# Substitutions in a nanobody designed against the putative septation protein SpoVG

Target, the putative septation protein SpoVG from Oscillospiraceae: MATKKANNASQSKIPVSAKIDRMIERENATVKAYASVNIGGAFVIKDIAVVDGQKGMFARMPFRSYKTGSGETKYSDIAFALTDEARQSLNDAVLGAYREAMEESEDELPDEYESPAQKM

Starting nanobody (numbered sequentially, not by an antibody scheme): EVQLVESGGGLVQAGGSLRLSCAASGRTFGIVSTGWFRQAPGKERTFVARIRLFSGKTYYADSVKGRFTISRDNAKNTVYLQMNSLKPEDTAIYYCAAFVARVPGKFSIYWGQGTQVTVSS

Modelled complex:
């Protein structure tokens, strides 16, 4: 049986909402912004990066680096999604908040792109 | 990285109607608005209409208000320009432009190849 949900309590969708905390204003930066997500009205994860990667835009979870006994640098996520559904929900919320913020910045477009032919 | 293809241009008599389409492909995530501009022979390219893709807000040049309607279908990455009550003065090459935001308040503009609209009297 495909997609059988054995019980409703184990299949709940946790609401995820996001906000942009800081925009990165360097045009060639790979990290475009930092965001926070609110999980179920109960927890907040900060320092989620909006990344313009080779495969497209995505949300990157916060991580830390550390050195091993051999001196090698390694990375570990501080927080992460346990299911593909949760990962997608977080990604969609973060990227949606980013797109909304970028659209709102359009109020700064030069007059020739928003005003009817005033100069032409 | 963003490609725009216009369609729907052609020859029409004054008082007639045309609908232009602008289909976007490639890295379309960053497009925040799409607009139409036109260029008559020997003249500079001028603004016609623009739509913000997320909010749906629209903007029109005074010369087309009440006659042209811009709309979008985000599922198809397509923007439309419905042109009614066409006049010979509307004769031009119509270009689609996508405004891609890279940082707040700074945009790159991607242009289509243009589609000819000719309105005969």
């Amino acid at each position: 049986m495909a997609t059988k949900k054995a019980n409703n309590a184990s299949q709940s969708k946790i609401p995820v909402s996001a906000k942009i905390d800081r925009m990165i204003e360097r045009e060639n930066a790979t990290v475009k912004a930092y965001a926070s997500v609110n999980i179920g009205g109960a927890f907040v994860i900060k320092d989620i990066a909006v990344v313009d990667g080779q495969k497209g835009m995505f949300a990157r979870m916060p991580f830390r680096s550390y050195k091993t006994g051999s001196g090698e640098t390694k990375y570990s996520d501080i927080a992460f999604a346990l299911t593909d559904e949760a990962r997608q929900s977080l990604n969609d919320a973060v990227l949606g908040a980013y797109r909304e913020a970028m659209e709102e910045s359009e109020d700064e477009l030069p007059d020739e792109y928003e005003s009817p032919a005033q100069k032409m | 990285e963003v490609q725009l293809v216009e369609s729907g241009g052609g020859l029409v008599q004054a008082g007639g109607s045309l609908r232009l389409s602008c289909a976007a492909s490639g890295r379309t995530f960053g497009i925040v608005s799409t607009g139409w501009f036109r260029q008559a022979p020997g003249k500079e390219r001028t603004f016609v209409a623009r739509i913000r893709l997320f909010s749906g807000k629209t903007y029109y040049a005074d010369s087309v208000k009440g006659r042209f309607t811009i709309s979008r279908d985000n599922a198809k990455n397509t923007v439309y320009l419905q042109m009614n009550s066409l006049k010979p003065e509307d004769t031009a090459i119509y270009y689609c432009a996508a405004f891609v935001a890279r940082v707040p308040g700074k945009f790159s503009i991607y242009w289509g190849q243009g589609t000819q609209v000719t309105v005969s009297s």

All structures and changes in binding described here came from a computational model that assessed predicted interfaces, and none was measured.

Trial 1. Alanine in place of Pro104, in the nanobody's CDR3, left computed binding about level. The proline had rested against the target's Met23, Glu25 and Met102, whereas alanine only grazed the two methionines and Ser105. The closer fit of the ring apparently counted for little. The starting design remained the reference, the best design so far.

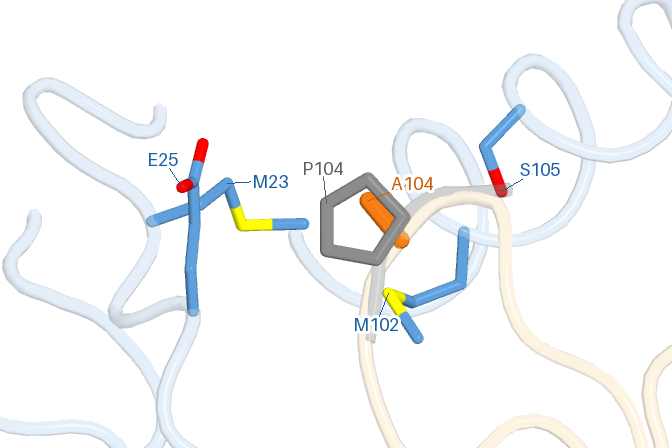
Alanine in place of Pro104, with the old side chain in gray, the new one in orange and the target's Met23, Glu25, Met102 and Ser105 in blue. Only one of the repeated predictions is pictured each time, with dashes for its possible hydrogen bonds; only those that persist from model to model count as bonds in the text.

Trial 2. With lysine in place of Tyr59 in CDR2, the design was neither superior nor inferior by the score. The tyrosine had no consistent partner, and the lysine formed a salt bridge with the target's Asp111. An exposed ion pair may barely repay the cost of displacing water, which could explain the lack of gain. The substitution was not kept.

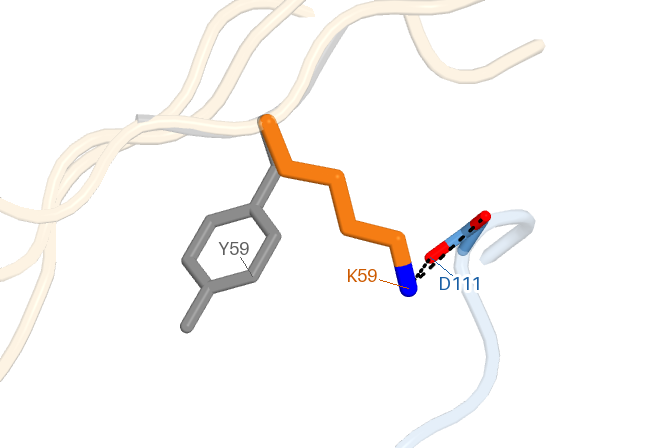
Lysine in place of Tyr59 near the target's Asp111, with the old binder laid onto the new pose.

Trial 3. Valine in place of Phe29 in CDR1 was predicted to bind about as well as the reference. The phenyl ring had reached the target's Met57, Leu95 and Arg99, while the shorter valine reached only Met57. A smaller hydrophobic side chain thus seemed sufficient, but it offered no advantage, and Phe29 stayed.

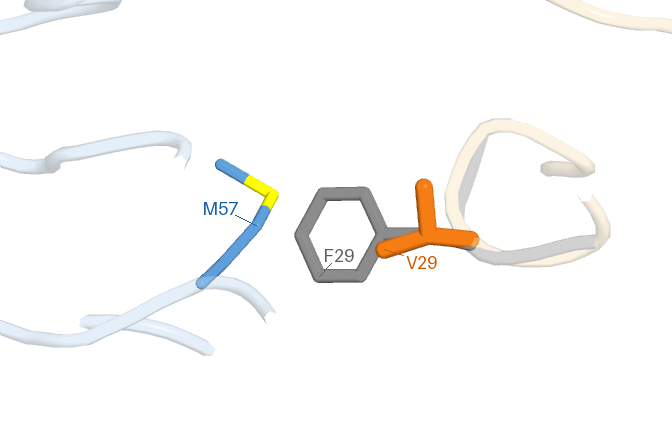
Valine in place of Phe29 beside the target's Met57, with the old binder laid onto the new pose.

Trial 4. Lysine in place of Val32 in CDR1, together with tyrosine in place of Val103 in CDR3, sent computed binding down. Val32 had lain against Met102, Glu103 and Glu106 of a target helix, and Val103 against the target's Glu25 and Glu27. The variant could not be placed on the target with confidence, so its contacts are unknown. Either larger side chain might have crowded the interface, and both valines were retained.

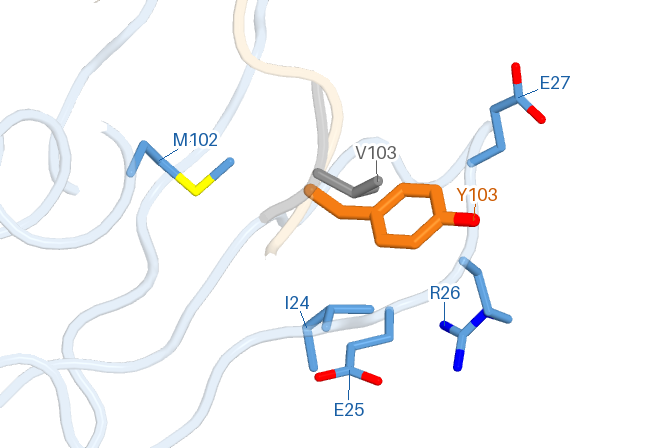
Tyrosine in place of Val103, shown with the target's Ile24, Glu25, Arg26, Glu27 and Met102.

Trial 5. Arginine in place of Gly105 in CDR3 was superior by the score. Glycine had offered only a backbone hydrogen bond to the target's Ser105. Arginine preserved that bond, packed against the target's Ser105 and Glu108, and formed salt bridges with Glu25 and Glu108. A long cationic side chain between two carboxylates probably outweighed the loss of contact between framework Phe37 and the target's Tyr113. This design became the reference.

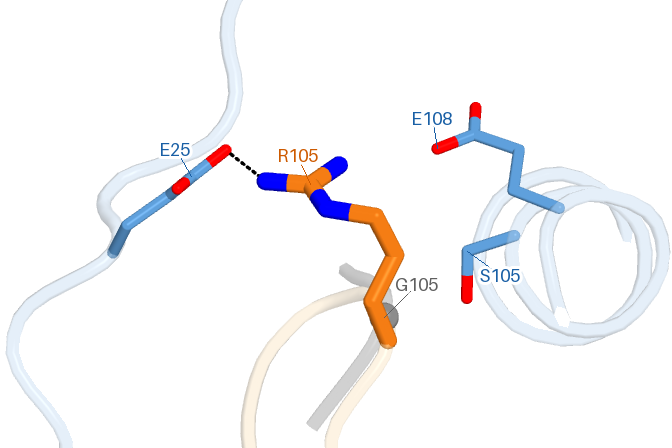
Arginine in place of Gly105, with the target's Glu25, Ser105 and Glu108.

Trial 6. Computed binding went up with tyrosine in place of Phe54 in CDR2. Both rings lay on the target's Gly96 and Glu100, and both residues made a backbone hydrogen bond with Glu103, but tyrosine also reached Arg99. Elsewhere, the nanobody's Arg102 gained a backbone hydrogen bond with the target's Lys32. The hydroxyl may suit this charged helical surface by extending the ring with a polar tip. Tyr54 was carried forward.

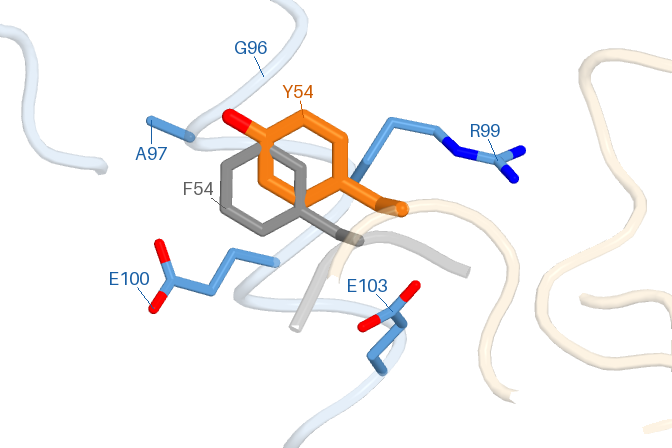
Tyrosine in place of Phe54, with the target's Gly96, Ala97, Arg99, Glu100 and Glu103.

Trial 7. Asparagine in place of Gly30 in CDR1 gave a design predicted to bind better. Neither residue touched the target consistently, so the contacts did not explain the gain. Replacing a flexible glycine can restrict a loop's shape, although that remained conjecture here. Asn30 entered the reference.

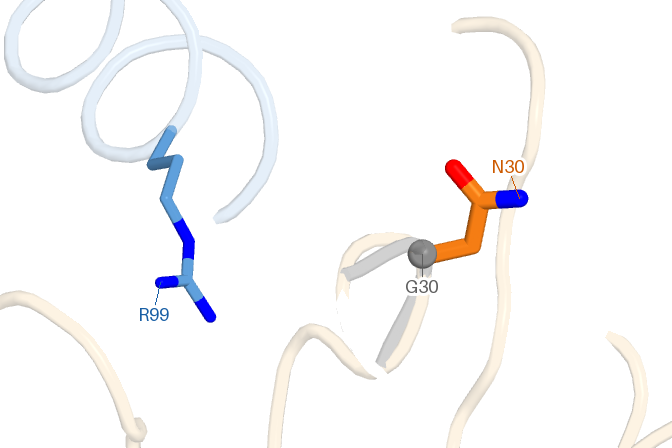
Asparagine in place of Gly30, shown with the target's Arg99.

Trial 8. Phenylalanine in place of Arg27 in CDR1 proved inferior by the score. Arginine had formed a salt bridge with the target's Asp52, and the uncharged ring found no lasting partner. Framework Trp111 gained contact with the target's Pro116, but this apparently did not make up for the missing ion pair. Arg27 was retained.

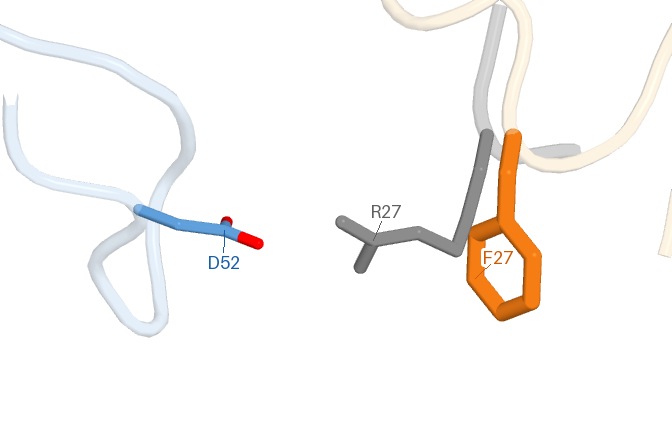
Phenylalanine in place of Arg27, with the target's Asp52.

Trial 9. Phenylalanine in place of Asn30 in CDR1, with lysine in place of Arg52 in CDR2, raised computed binding. Where asparagine had made no stable contact, Phe30 settled against the target's Lys32, Asp52 and Met57. Lys52 reproduced the arginine's interactions, packing against the target's Glu103, hydrogen bonding to its backbone and pairing with Glu106 and Asp107. The nanobody's Phe29 and Val32 gained contact with the target's Leu95 and Glu106, respectively, while its Leu53 lost a backbone hydrogen bond with Glu103. The added aromatic packing was a plausible source of the gain, but neither substitution was tested alone. Both were carried forward.

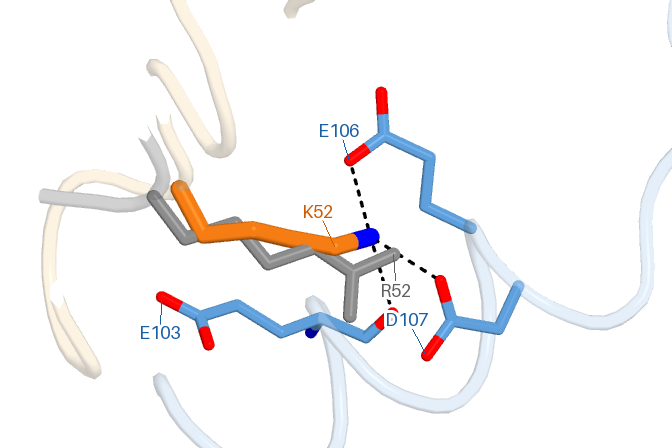
Lysine in place of Arg52, with the target's Glu103, Glu106 and Asp107.

Trial 10. The design with tyrosine in place of Leu53 in CDR2 was predicted to bind worse. Leucine had only brushed the target's Arg99 and Glu103, whereas tyrosine packed against Arg99 and hydrogen bonded to it. The nanobody's Thr28 and Phe29 also gained backbone hydrogen bonds with Arg99, and its Phe30 reached the target's Tyr98. However, Tyr54 lost its contact with Arg99, and the nanobody's Phe107 lost the target's Glu106. The new ring may have competed with its neighbor for the same arginine. Leu53 stayed.

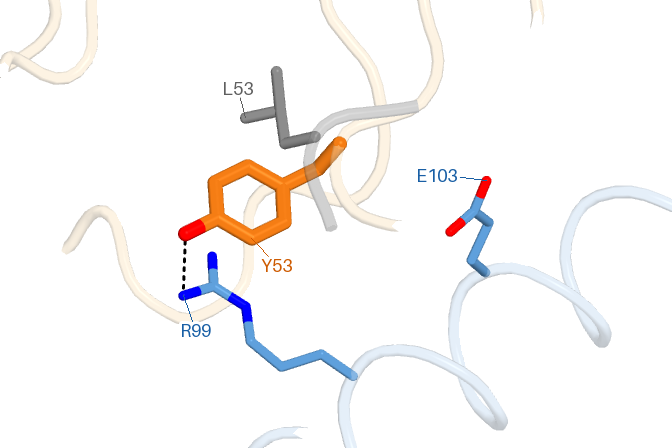
Tyrosine in place of Leu53, with the target's Arg99 and Glu103.

Trial 11. Computed binding went down with lysine in place of Phe107 in CDR3. The ring had covered the target's Glu106 and Leu109, but lysine kept only Leu109 and formed no salt bridge despite the acidic surroundings. The nanobody's Lys52 also lost its hydrogen bond to the backbone of the target's Glu103, and Arg105 no longer packed against the target's Ser105. This position seemed to need a broad nonpolar face more than a charge, and the reference was unchanged.

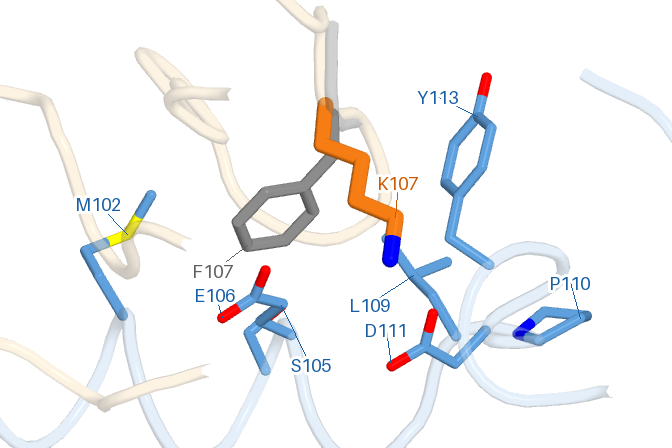
Lysine in place of Phe107, with target residues including Glu106, Leu109 and Tyr113.

Trial 12. Glutamate in place of Arg105 and arginine in place of Lys106, both in CDR3, made the design far inferior by the score. Glu105 kept the backbone hydrogen bond and packing with the target's Ser105, but lost the salt bridges to Glu25 and Glu108 and the packing on Glu108 and Leu109. Arg106 formed a salt bridge with the target's Glu27, which lysine had scarcely reached. Among other shifts, the nanobody's Arg102 lost its backbone hydrogen bond with the target's Lys32. Repulsion between Glu105 and the target's glutamates would fit both this result and trial 5, although the two substitutions were not separated. Neither was kept.

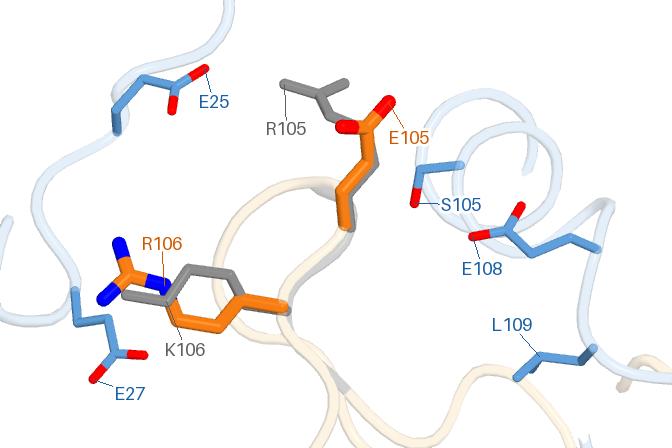
Glutamate in place of Arg105 and arginine in place of Lys106, with the target's Glu25, Glu27, Ser105, Glu108 and Leu109.

Trial 13. With threonine in place of Phe30 in CDR1 and glycine in place of Ala101 in CDR3, predicted binding was worse. Threonine held none of the ring's contacts with the target's Lys32, Asp52 and Met57, while glycine, like alanine, only skimmed the target's Met102. The nanobody's Phe107 gained contact with Met102, but its Phe29, Arg102 and Pro104 lost interactions with the target's Leu95, Lys32 and Met102, respectively. Lost aromatic packing, a looser CDR3 or both could have been responsible. The reference stood.

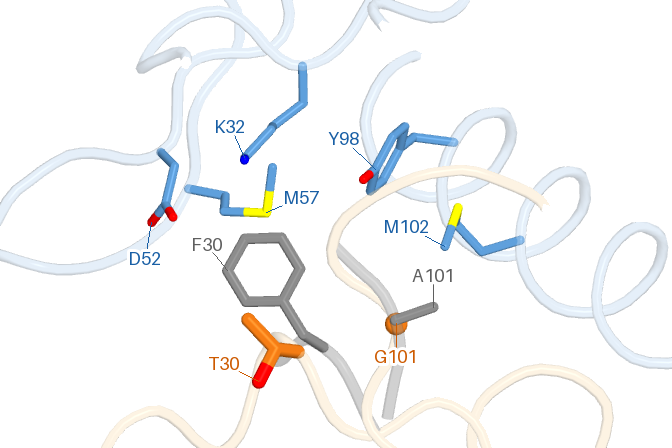
Threonine in place of Phe30 and glycine in place of Ala101, with the target's Lys32, Asp52, Met57, Tyr98 and Met102.

Trial 14. Phenylalanine in place of Tyr54, restoring the original CDR2 residue, lowered computed binding. It kept the packing on the target's Glu100 and the backbone hydrogen bond with Glu103, but gave up Gly96 and Arg99. Nearby contacts were reshuffled, with the nanobody's Val32 and Phe107 both losing the target's Glu106. In agreement with trial 6, the hydroxyl appeared to help seat the ring on the helix. Tyr54 was retained.

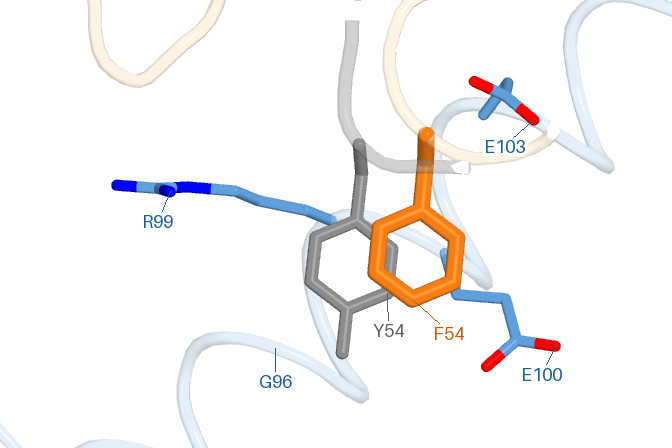
Phenylalanine in place of Tyr54, with the target's Gly96, Arg99, Glu100 and Glu103.

Trial 15. Lysine in place of Arg27 in CDR1 left the design roughly equal to the reference by the score. Lysine maintained the salt bridge with the target's Asp52. Together with trial 8, this suggested that the positive charge mattered more than the group bearing it. The reference kept its arginine.

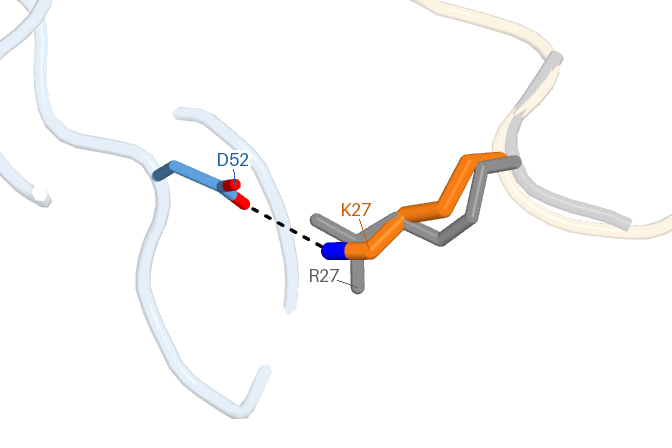
Lysine in place of Arg27, with the target's Asp52.

The best design was that of trial 9, which had a confidently modelled interface and was predicted to bind far better than the starting nanobody. It carried phenylalanine in place of Gly30, lysine in place of Arg52, tyrosine in place of Phe54 and arginine in place of Gly105.

Final nanobody: EVQLVESGGGLVQAGGSLRLSCAASGRTFFIVSTGWFRQAPGKERTFVARIKLYSGKTYYADSVKGRFTISRDNAKNTVYLQMNSLKPEDTAIYYCAAFVARVPRKFSIYWGQGTQVTVSS

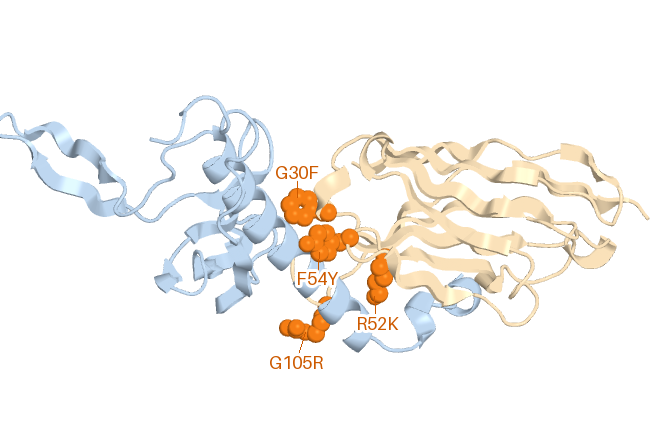
The whole final complex, with the target in pale blue, the nanobody in pale orange and the side chains that differ from the start as orange spheres.

For this target, the predictions favored positive charges placed against particular carboxylates. These were arginine at nanobody position 105, between the target's Glu25 and Glu108, and arginine or lysine at position 27, opposite the target's Asp52. The nanobody's Lys52, like the arginine before it, paired with the target's Glu106 and Asp107. Its Ser33, Arg50 and Ser55 added polar contacts with the target's Glu103 or Glu106, and its Arg102 paired with Asp52, though these positions were never varied.

The predictions also favored aromatic side chains on the nanobody: tyrosine at 54 against the target's Gly96, Arg99 and Glu100, phenylalanine at 107 against Glu106 and Leu109, and probably phenylalanine at 30 against Lys32, Asp52 and Met57. Positions 29 and 104 tolerated smaller nonpolar residues.

The predictions argued against removing the charge at nanobody position 27, trading the ring at 107 for lysine, placing tyrosine at 53, enlarging the valines at 32 and 103 together and, most likely, putting an acid at 105. A new salt bridge or hydrogen bond did not by itself ensure better computed binding, and the gains came with the main existing contacts largely intact.